The target was a glutathione S-transferase from Diatrypaceae.

Target sequence: MKDVLAAAKINGLELEIPPFEYGEMTGTPGRYTARTPEYRAKFPRGQAPGFEKLPASDGSGGFTLAESGAIAHYISASGPKAAQLLGATLEEQGKVQEWIFWLELGPGRILPDLIAWRWGTSSDYDARKEEFAAKLLDEHLGYLEDTLRDGRKWLVAAGGSNGSGPSLADLTVGSSLLFACRFYIDRKMRESLPQITAYLARLREVEGLEELFTVDMVEERKQPPPTQS

Starting minibinder sequence: MARRFRLFLSLDQILRLMIFEIDFKFAQDLLGLSDEDLAKVKAVVRAIDAGVPGEHVAPVRIRPKGSTDPPIDLTIVVRNPRR

A model of the two together, with the target as the first chain:
């Protein structure tokens, strides 16, 4: 979700966030309103997030879109920084998508096994899942660390007229890794990954994104619980 | 002005942005949280981050941005399991 908000910010696009969850609530926040017939007419799966481009005053040109990744892409394509966010050339566009899918299918699939029990939303620590996820994350971050060692500022070279700003790949990868820094990627691990650490600092310093990408990075990750009694 | 974009977020998603992704100002603006109520939420986040066991609560009043409805009283509850 932070990649959607960041892409809108970079493009100077304002997102109206309507208060639809509170309207008729009687203590059941959020998801209940997403089940209304009005919402489901626009979003048949009845899930959030949902995106809408409102029709013009003549009633034409309305558009709806589900899935946060699709919404992030559409917002990135919708403004003056589209070439920066999505790539200026076919090759750059391919690289942006390569990094996003790498994140979603690699680190993104295994980070929940490392994070969920550490933030207190699961009592079900699983030592085998932890060990497997930790090993795979080390491999994925090693790949990213090696990639960044070539001196690149951002994952994909800035295309077009806008210079070397971050792409949507950086917003998606960076937001996920910053979230991992809150719970798992502790100080020792960050010290072992100087290129990633510097890269995340660069992302947090991008004009207009400082607040959005603020995170209290964990000093020492929560240790596995003792054997269940 | 020519194009108007809406992003539909659930209350749960806004609360997750505030509590787990530490987007306090964005969530405070959307929910119309007072500085006093935001401080209660930050105290819960600090307790969870410090590993303090047990149930942590923040009773807050929200005034969602753009709403003409009365304020809503909510209690945010986050539980940190035993170590």
């Amino acid at each position: 979700m932070k990649d959607v908000l960041a892409a809108a910010k970079i493009n100077g696009l304002e997102l109206e966030i309507p208060p639809f969850e509170y309207g008729e609530m009687t203590g059941t926040p959020g998801r209940y309103t997403a089940r209304t017939p009005e919402y489901r007419a626009k979003f048949p799966r009845g899930q959030a997030p949902g995106f809408e481009k409102l029709p013009a005053s003549d009633g034409s040109g309305g558009f709806t879109l589900a899935e946060s990744g699709a919404i992030a892409h559409y917002i990135s394509a919708s403004g003056p920084k589209a070439a920066q966010l999505l790539g200026a050339t076919l090759e750059e566009q391919g690289k942006v998508q390569e990094w996003i899918f790498w994140l979603e299918l690699g680190p993104g699939r295994i980070l929940p096994d490392l994070i969920a029990w550490r933030w207190g939303t699961s009592s079900d620590y699983d030592a085998r899942k932890e060990e497997f996820a930790a090993k795979l994350l080390d491999e994925h971050l090693g790949y990213l660390e090696d990639t960044l060692r070539d001196g690149r500022k951002w994952l994909v070279a800035a295309g077009g007229s806008n210079g070397s700003g971050p792409s949507l790949a950086d917003l998606t990868v960076g937001s996920s890794l910053l979230f991992a820094c809150r719970f798992y990627i502790d100080r020792k691990m960050r010290e072992s990954l100087p290129q990633i650490t510097a890269y995340l600092a660069r992302l947090r310093e991008v004009e207009g994104l400082e607040e959005l990408f603020t995170v209290d990075m964990v000093e020492e990750r929560k240790q596995p619980p003792p054997t269940q009694s | 002005m020519a194009r108007r974009f809406r992003l539909f977020l659930s209350l749960d998603q806004i609360l997750r942005l505030m509590i787990f992704e530490i987007d306090f100002k964005f969530a405070q603006d959307l929910l119309g949280l007072s500085d006093e109520d935001l401080a209660k939420v930050k105290a819960v986040v600090r307790a969870i981050d410090a590993g303090v066991p047990g149930e942590h609560v923040a009773p807050v009043r929200i005034r969602p941005k753009g709403s003409t409805d009365p304020p809503i009283d909510l209690t945010i509850v986050v539980r940190n399991p035993r170590r």

All structures and binding outcomes here were computed predictions, with no experiment behind them.

## Mutant 1: positions 22 and 79

The predicted outcome of aspartate in place of Ile22, with threonine in place of Arg79, was a gain in binding. In a binder loop, Ile22 had only rested against the target's Arg182. Aspartate formed a salt bridge with it, touched Val215 and hydrogen-bonded to the Asp216 backbone. Position 79 remained peripheral, so charge pairing was the likelier, though unisolated, cause. This mutant became the parent.

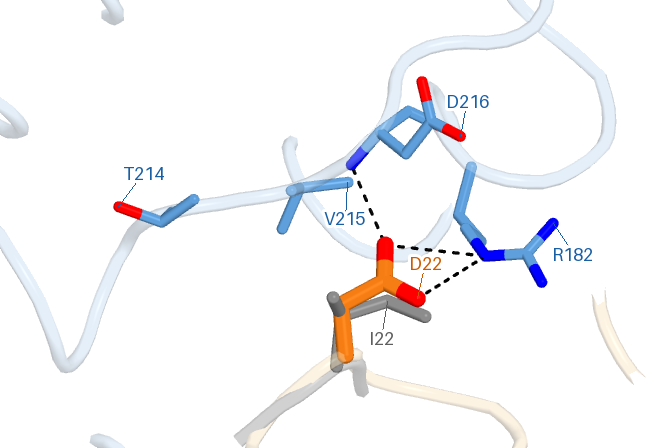
Aspartate in place of Ile22 near the target's Arg182, Val215 and Asp216, with the old side chain gray, the new one orange and target residues blue. The close-ups each come from a single predicted structure, whose polar contacts are dashed; the discussion ignores those that don't recur across predictions.

## Mutant 2: position 23

With asparagine in place of Asp23, the binder was predicted to hold the target more firmly. Aspartate had only grazed the target's Lys2 and Leu212. Asparagine hydrogen-bonded to Lys2 and the Leu212 backbone, probably helped by an amide that can both donate and accept. The binder's Glu21 also gained a salt bridge to Lys2. The mutation was kept.

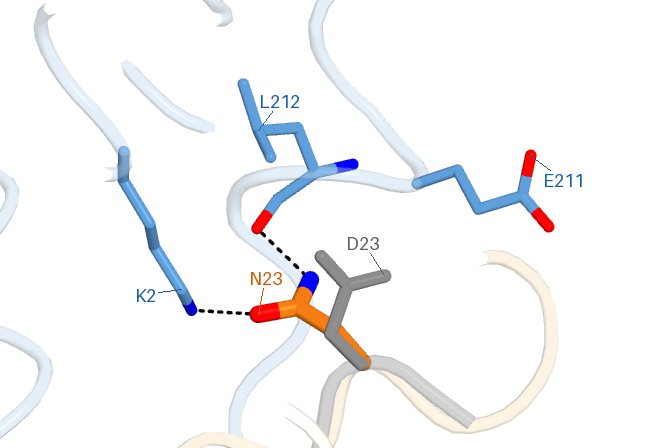
Asparagine in place of Asp23, with the target's Lys2, Glu211 and Leu212.

## Mutant 3: positions 6 and 20

The binder bearing histidine in place of Arg6 and leucine in place of Phe20 outperformed the parent in the predictions. On the first strand, histidine traded salt bridges with the target's Glu16 and Glu52 for a hydrogen bond to Glu16, and shed a possible repulsion from Lys42. On the first helix, leucine still met the target's Trp119 and Phe183. Either could have helped, and both entered the parent.

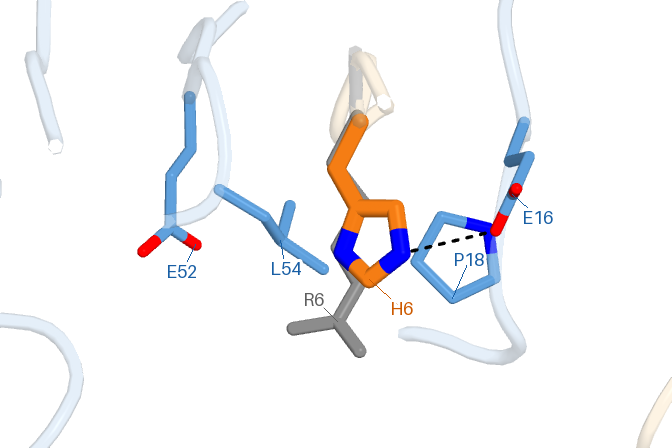
Histidine in place of Arg6, with the target's Glu16, Pro18, Glu52 and Leu54.

## Mutant 4: positions 25 and 30

Valine in place of Lys25 and proline in place of Leu30 brought a large predicted loss of binding. The original residues, both in the second helix, had lain against the target's Glu211 and Ile17, respectively. No reliable binding mode emerged, perhaps because proline disrupts helices.

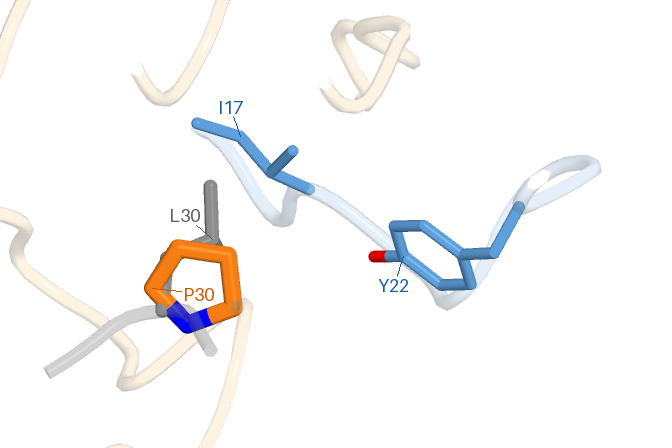
Proline in place of Leu30, overlaid on the parent's pose, with the target's Ile17 and Tyr22.

## Mutant 5: positions 21 and 30

With aspartate in place of Glu21 and tyrosine in place of Leu30, the modelled grip on the target was far weaker. Aspartate retained the contacts with the target's Lys2 and Phe179, while tyrosine still reached Ile17 and added a hydrogen bond to the Pro18 backbone. These contacts did not explain the loss.

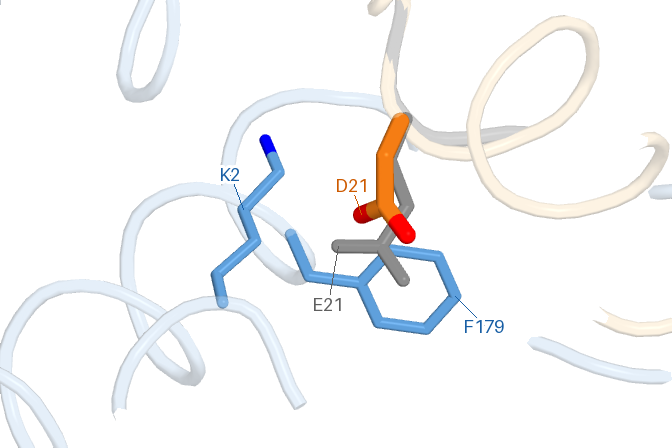
Aspartate in place of Glu21, with the target's Lys2 and Phe179.

## Mutant 6: positions 9 and 66

The binder bearing histidine in place of Leu9 and leucine in place of Gly66 was predicted to fall far short of the parent, and could not be placed with confidence. Leu9 had nestled against the target's Met1 and Ile17, a greasy patch that may not suit histidine. Gly66 had only brushed the target's Pro19, but its loop may have needed glycine's flexibility.

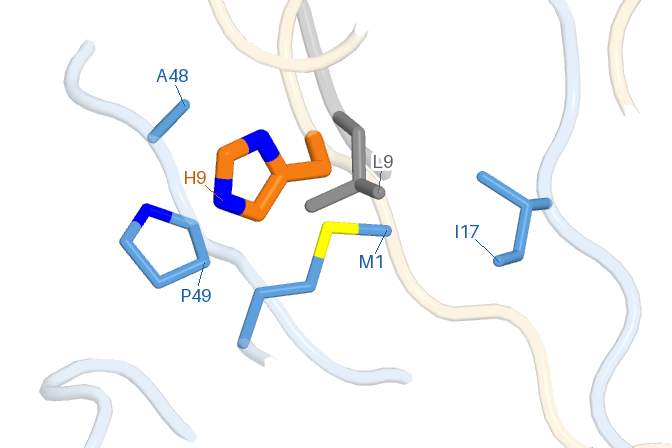
Histidine in place of Leu9, with the target's Met1, Ile17, Ala48 and Pro49.

## Mutant 7: positions 13 and 22

The computed outcome of phenylalanine in place of both Gln13 and Asp22 was a large loss of binding. Position 13 gave up a hydrogen bond to the target's Ala48 backbone and touched Met1 instead. Position 22 lost its salt bridge to Arg182 and its hydrogen bond to Asp216. Nonpolar rings apparently could not replace these polar links.

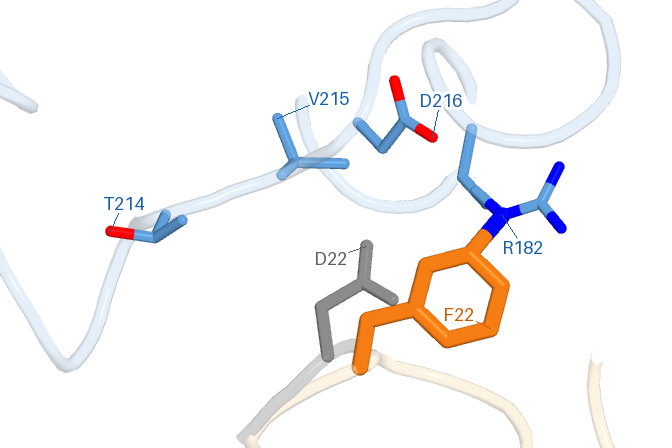
Phenylalanine in place of Asp22, with the target's Arg182, Val215 and Asp216.

## Mutant 8: positions 3 and 26

With tyrosine in place of Arg3 and histidine in place of Phe26, the binder was expected to hold much less firmly, and its pose was uncertain. Arg3 had contacted the target's Lys53 and Ser78 backbone. Phe26 had covered the target's Leu5 and Ile17, where a polar ring may have fitted poorly.

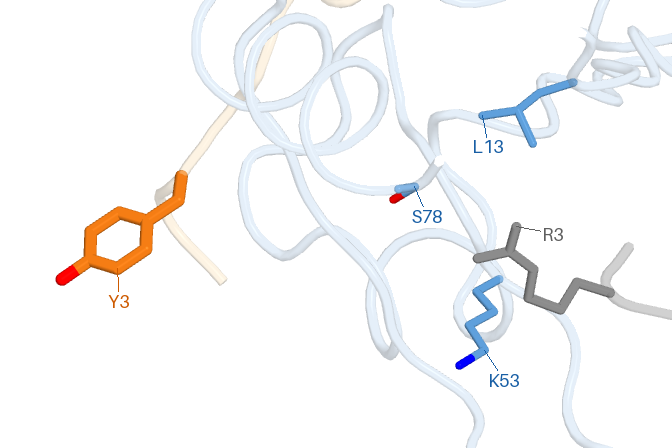
Tyrosine in place of Arg3, overlaid on the parent's pose, with the target's Leu13, Lys53 and Ser78.

## Mutant 9: positions 20 and 72

The binder bearing glutamine in place of Leu20 and aspartate in place of Ile72 badly underperformed the parent in the model. Aspartate exchanged contact with the target's Thr26 for a hydrogen bond to Tyr22 and a salt bridge to Arg31. Glutamine sat among the target's Trp119, Phe179 and Phe183. Stripping water from either polar group may have cost more than the new bonds repaid.

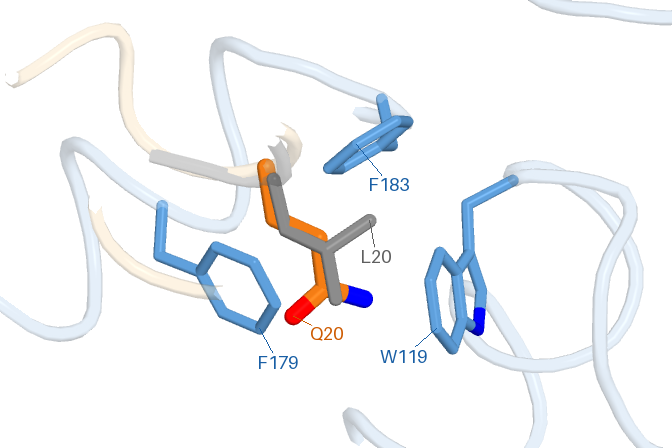
Glutamine in place of Leu20, with the target's Trp119, Phe179 and Phe183.

## Mutant 10: position 11

Phenylalanine in place of Leu11 made no real change in predicted binding. This helix position moved from the target's Tyr22 to its Phe20, seemingly an even exchange of hydrophobic partners. The parent was retained.

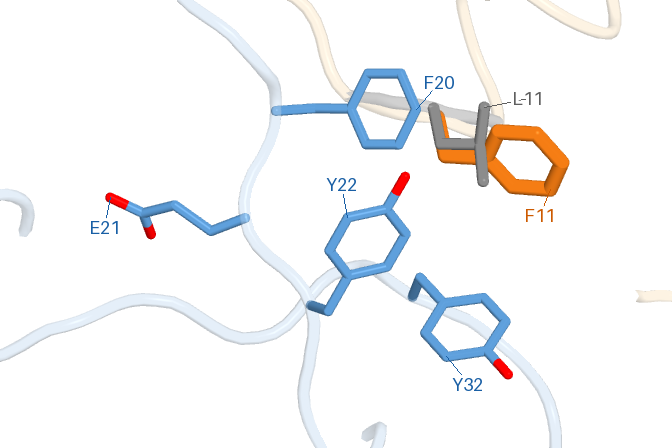
Phenylalanine in place of Leu11, with the target's Phe20 and Tyr22.

## Mutant 11: position 3

With alanine in place of Arg3, the binder was modelled to hold about as firmly, and the parent stayed. Alanine lost the hydrogen bond to the target's Ser78 and scarcely reached Lys53. Arginine thus seemed dispensable, which pointed to His26 or tyrosine's bulk as the trouble in mutant 8.

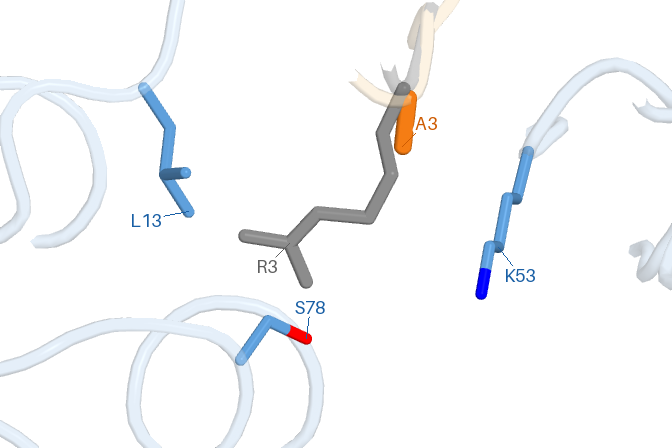
Alanine in place of Arg3, with the target's Leu13, Lys53 and Ser78.

## Mutant 12: position 23

The binder bearing aspartate in place of Asn23 underperformed the parent in the predictions. This reversal removed the hydrogen bonds to the target's Lys2 and Leu212, along with the salt bridge from the binder's Glu21. Even beside a lysine, a neutral amide appeared to serve better than an acid.

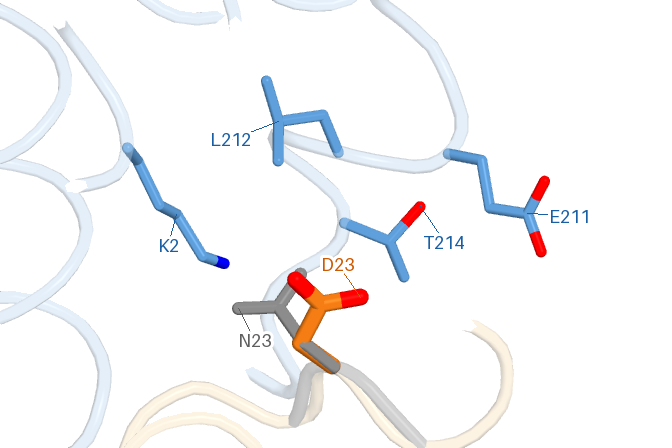
Aspartate in place of Asn23, with the target's Lys2, Glu211 and Leu212.

## Mutant 13: positions 6 and 30

The predicted outcome of arginine in place of His6 and alanine in place of Leu30 was a loss of binding. Arginine regained its salt bridges to the target's Glu16 and Glu52 but again approached the like-charged Lys42. Alanine no longer reached the target's Ile17. Either could have been responsible.

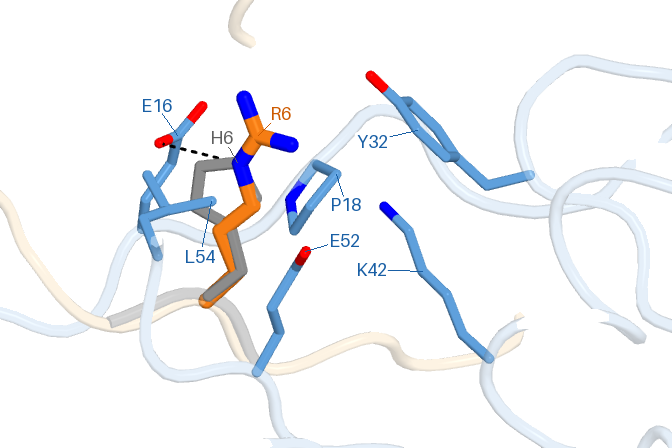
Arginine in place of His6, with the target's Glu16, Lys42 and Glu52.

## Mutant 14: positions 5 and 64

With tyrosine in place of both Phe5 and Pro64, the computed hold was about as firm, and neither mutation was kept. Tyr5 preserved the backbone pairing with the target's Glu16 but lost Leu13 and Ile75. Tyr64 shifted from the target's Tyr22 to Pro18 and Pro19. Gains and losses may have cancelled.

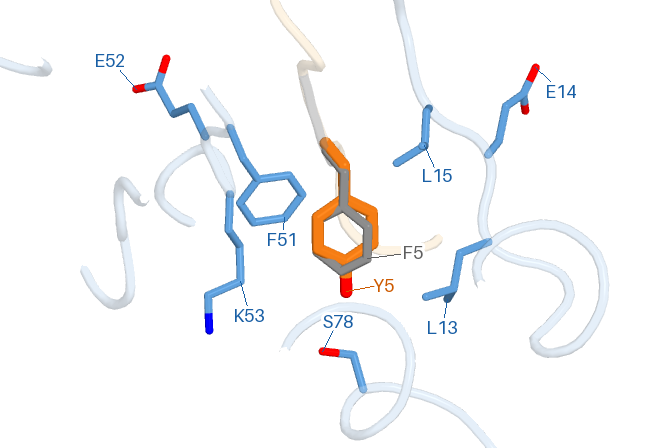
Tyrosine in place of Phe5, with the target's Leu13, Leu15, Phe51 and Lys53.

## Mutant 15: position 21

The binder bearing alanine in place of Glu21 fell far below the parent in predicted binding. Glutamate had lain against the target's Phe179 and formed a salt bridge with Lys2. Alanine touched only Thr214, and the binder's Asn23 also let go of Lys2. Glu21 therefore seemed to anchor this region.

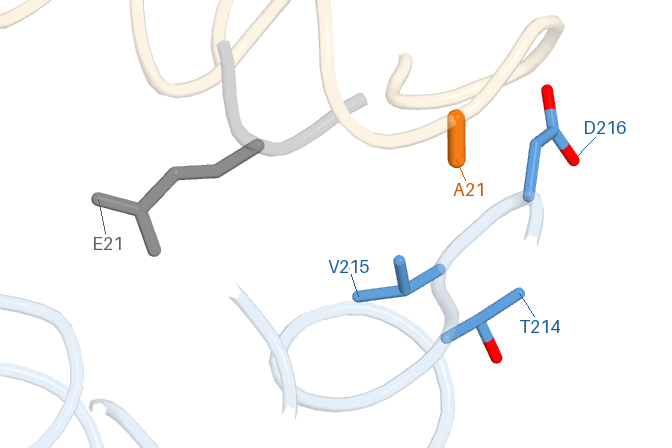
Alanine in place of Glu21, with the parent overlaid on the new pose beside the target's Thr214, Val215 and Asp216.

## Mutant 16: positions 11 and 19

Valine in place of Leu11 and tyrosine in place of Ile19 caused a large computed loss of binding. Valine left the target's Tyr22 for Met25, while tyrosine only skimmed Arg182 and Phe183. Such small contact changes offered little explanation, though the binder's first helix may have been disturbed.

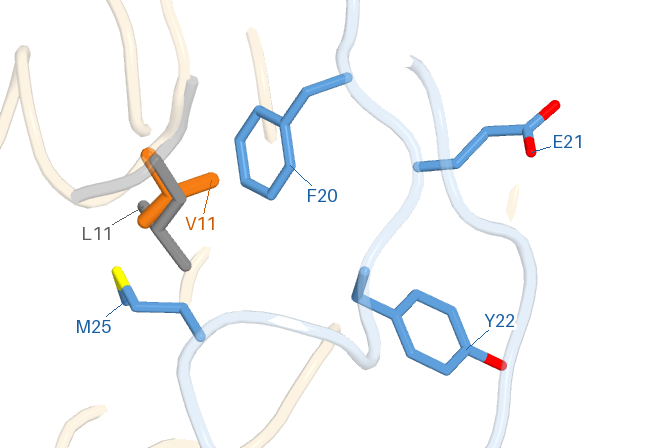
Valine in place of Leu11, with the target's Phe20, Tyr22 and Met25.

## Mutant 17: positions 8 and 26

With methionine in place of Phe8 and serine in place of Phe26, the binder was predicted to hold less firmly. Methionine kept most of the ring's contacts, including the target's Tyr39 and Phe43. Serine abandoned the target's Leu5 and Ile17, making it the likelier, though unproven, cause.

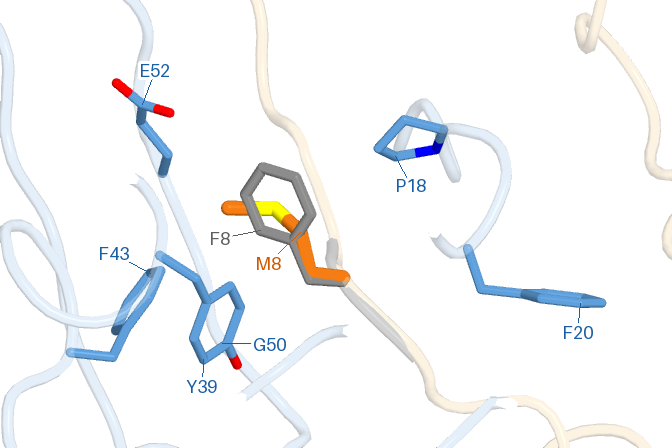
Methionine in place of Phe8, with the target's Pro18, Phe20, Tyr39 and Phe43.

## The design and its interface

Mutant 3 was the best overall, carrying His6, Leu20, Asp22, Asn23 and Thr79. Its interface was modelled with confidence, and its predicted binding far exceeded that of the starting design.

Final sequence: MARRFHLFLSLDQILRLMILEDNFKFAQDLLGLSDEDLAKVKAVVRAIDAGVPGEHVAPVRIRPKGSTDPPIDLTIVVTNPRR

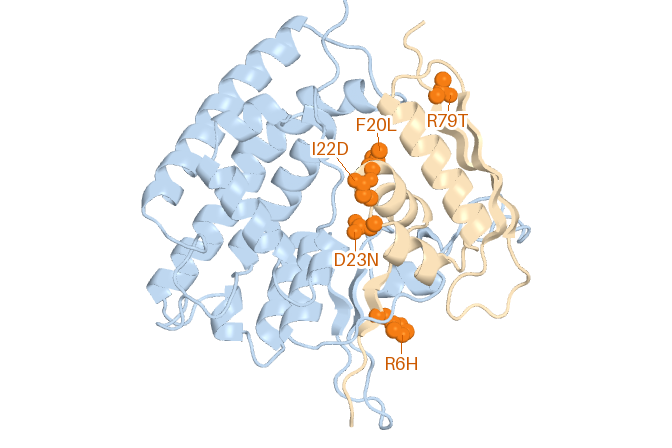
The final complex, with the target pale blue, the binder pale orange and side chains that differ from the start as orange spheres.

The predictions most clearly favored a polar cluster on the binder: Glu21 paired with the target's Lys2, and neutral Asn23 bonded to Lys2 and the Leu212 backbone. Paired mutations also supported an acidic residue at 22, facing the target's Arg182.

The favored design laid binder residues 4 to 8 along the target's backbone at Glu16, Gly50, Glu52 and Leu54, with aromatic rings at 5 and 8 and histidine at 6. Less directly, the predictions favored hydrophobic side chains at 9, 26 and 30 around the target's Ile17, and leucine at 20 against its Trp119 and Phe183. Alanine at 3 and phenylalanine at 11 were tolerated.

The changes to avoid were alanine at 21 and aspartate at 23 and, more tentatively, proline in the second helix and polar residues on hydrophobic patches. Extra salt bridges alone did not ensure better predicted binding.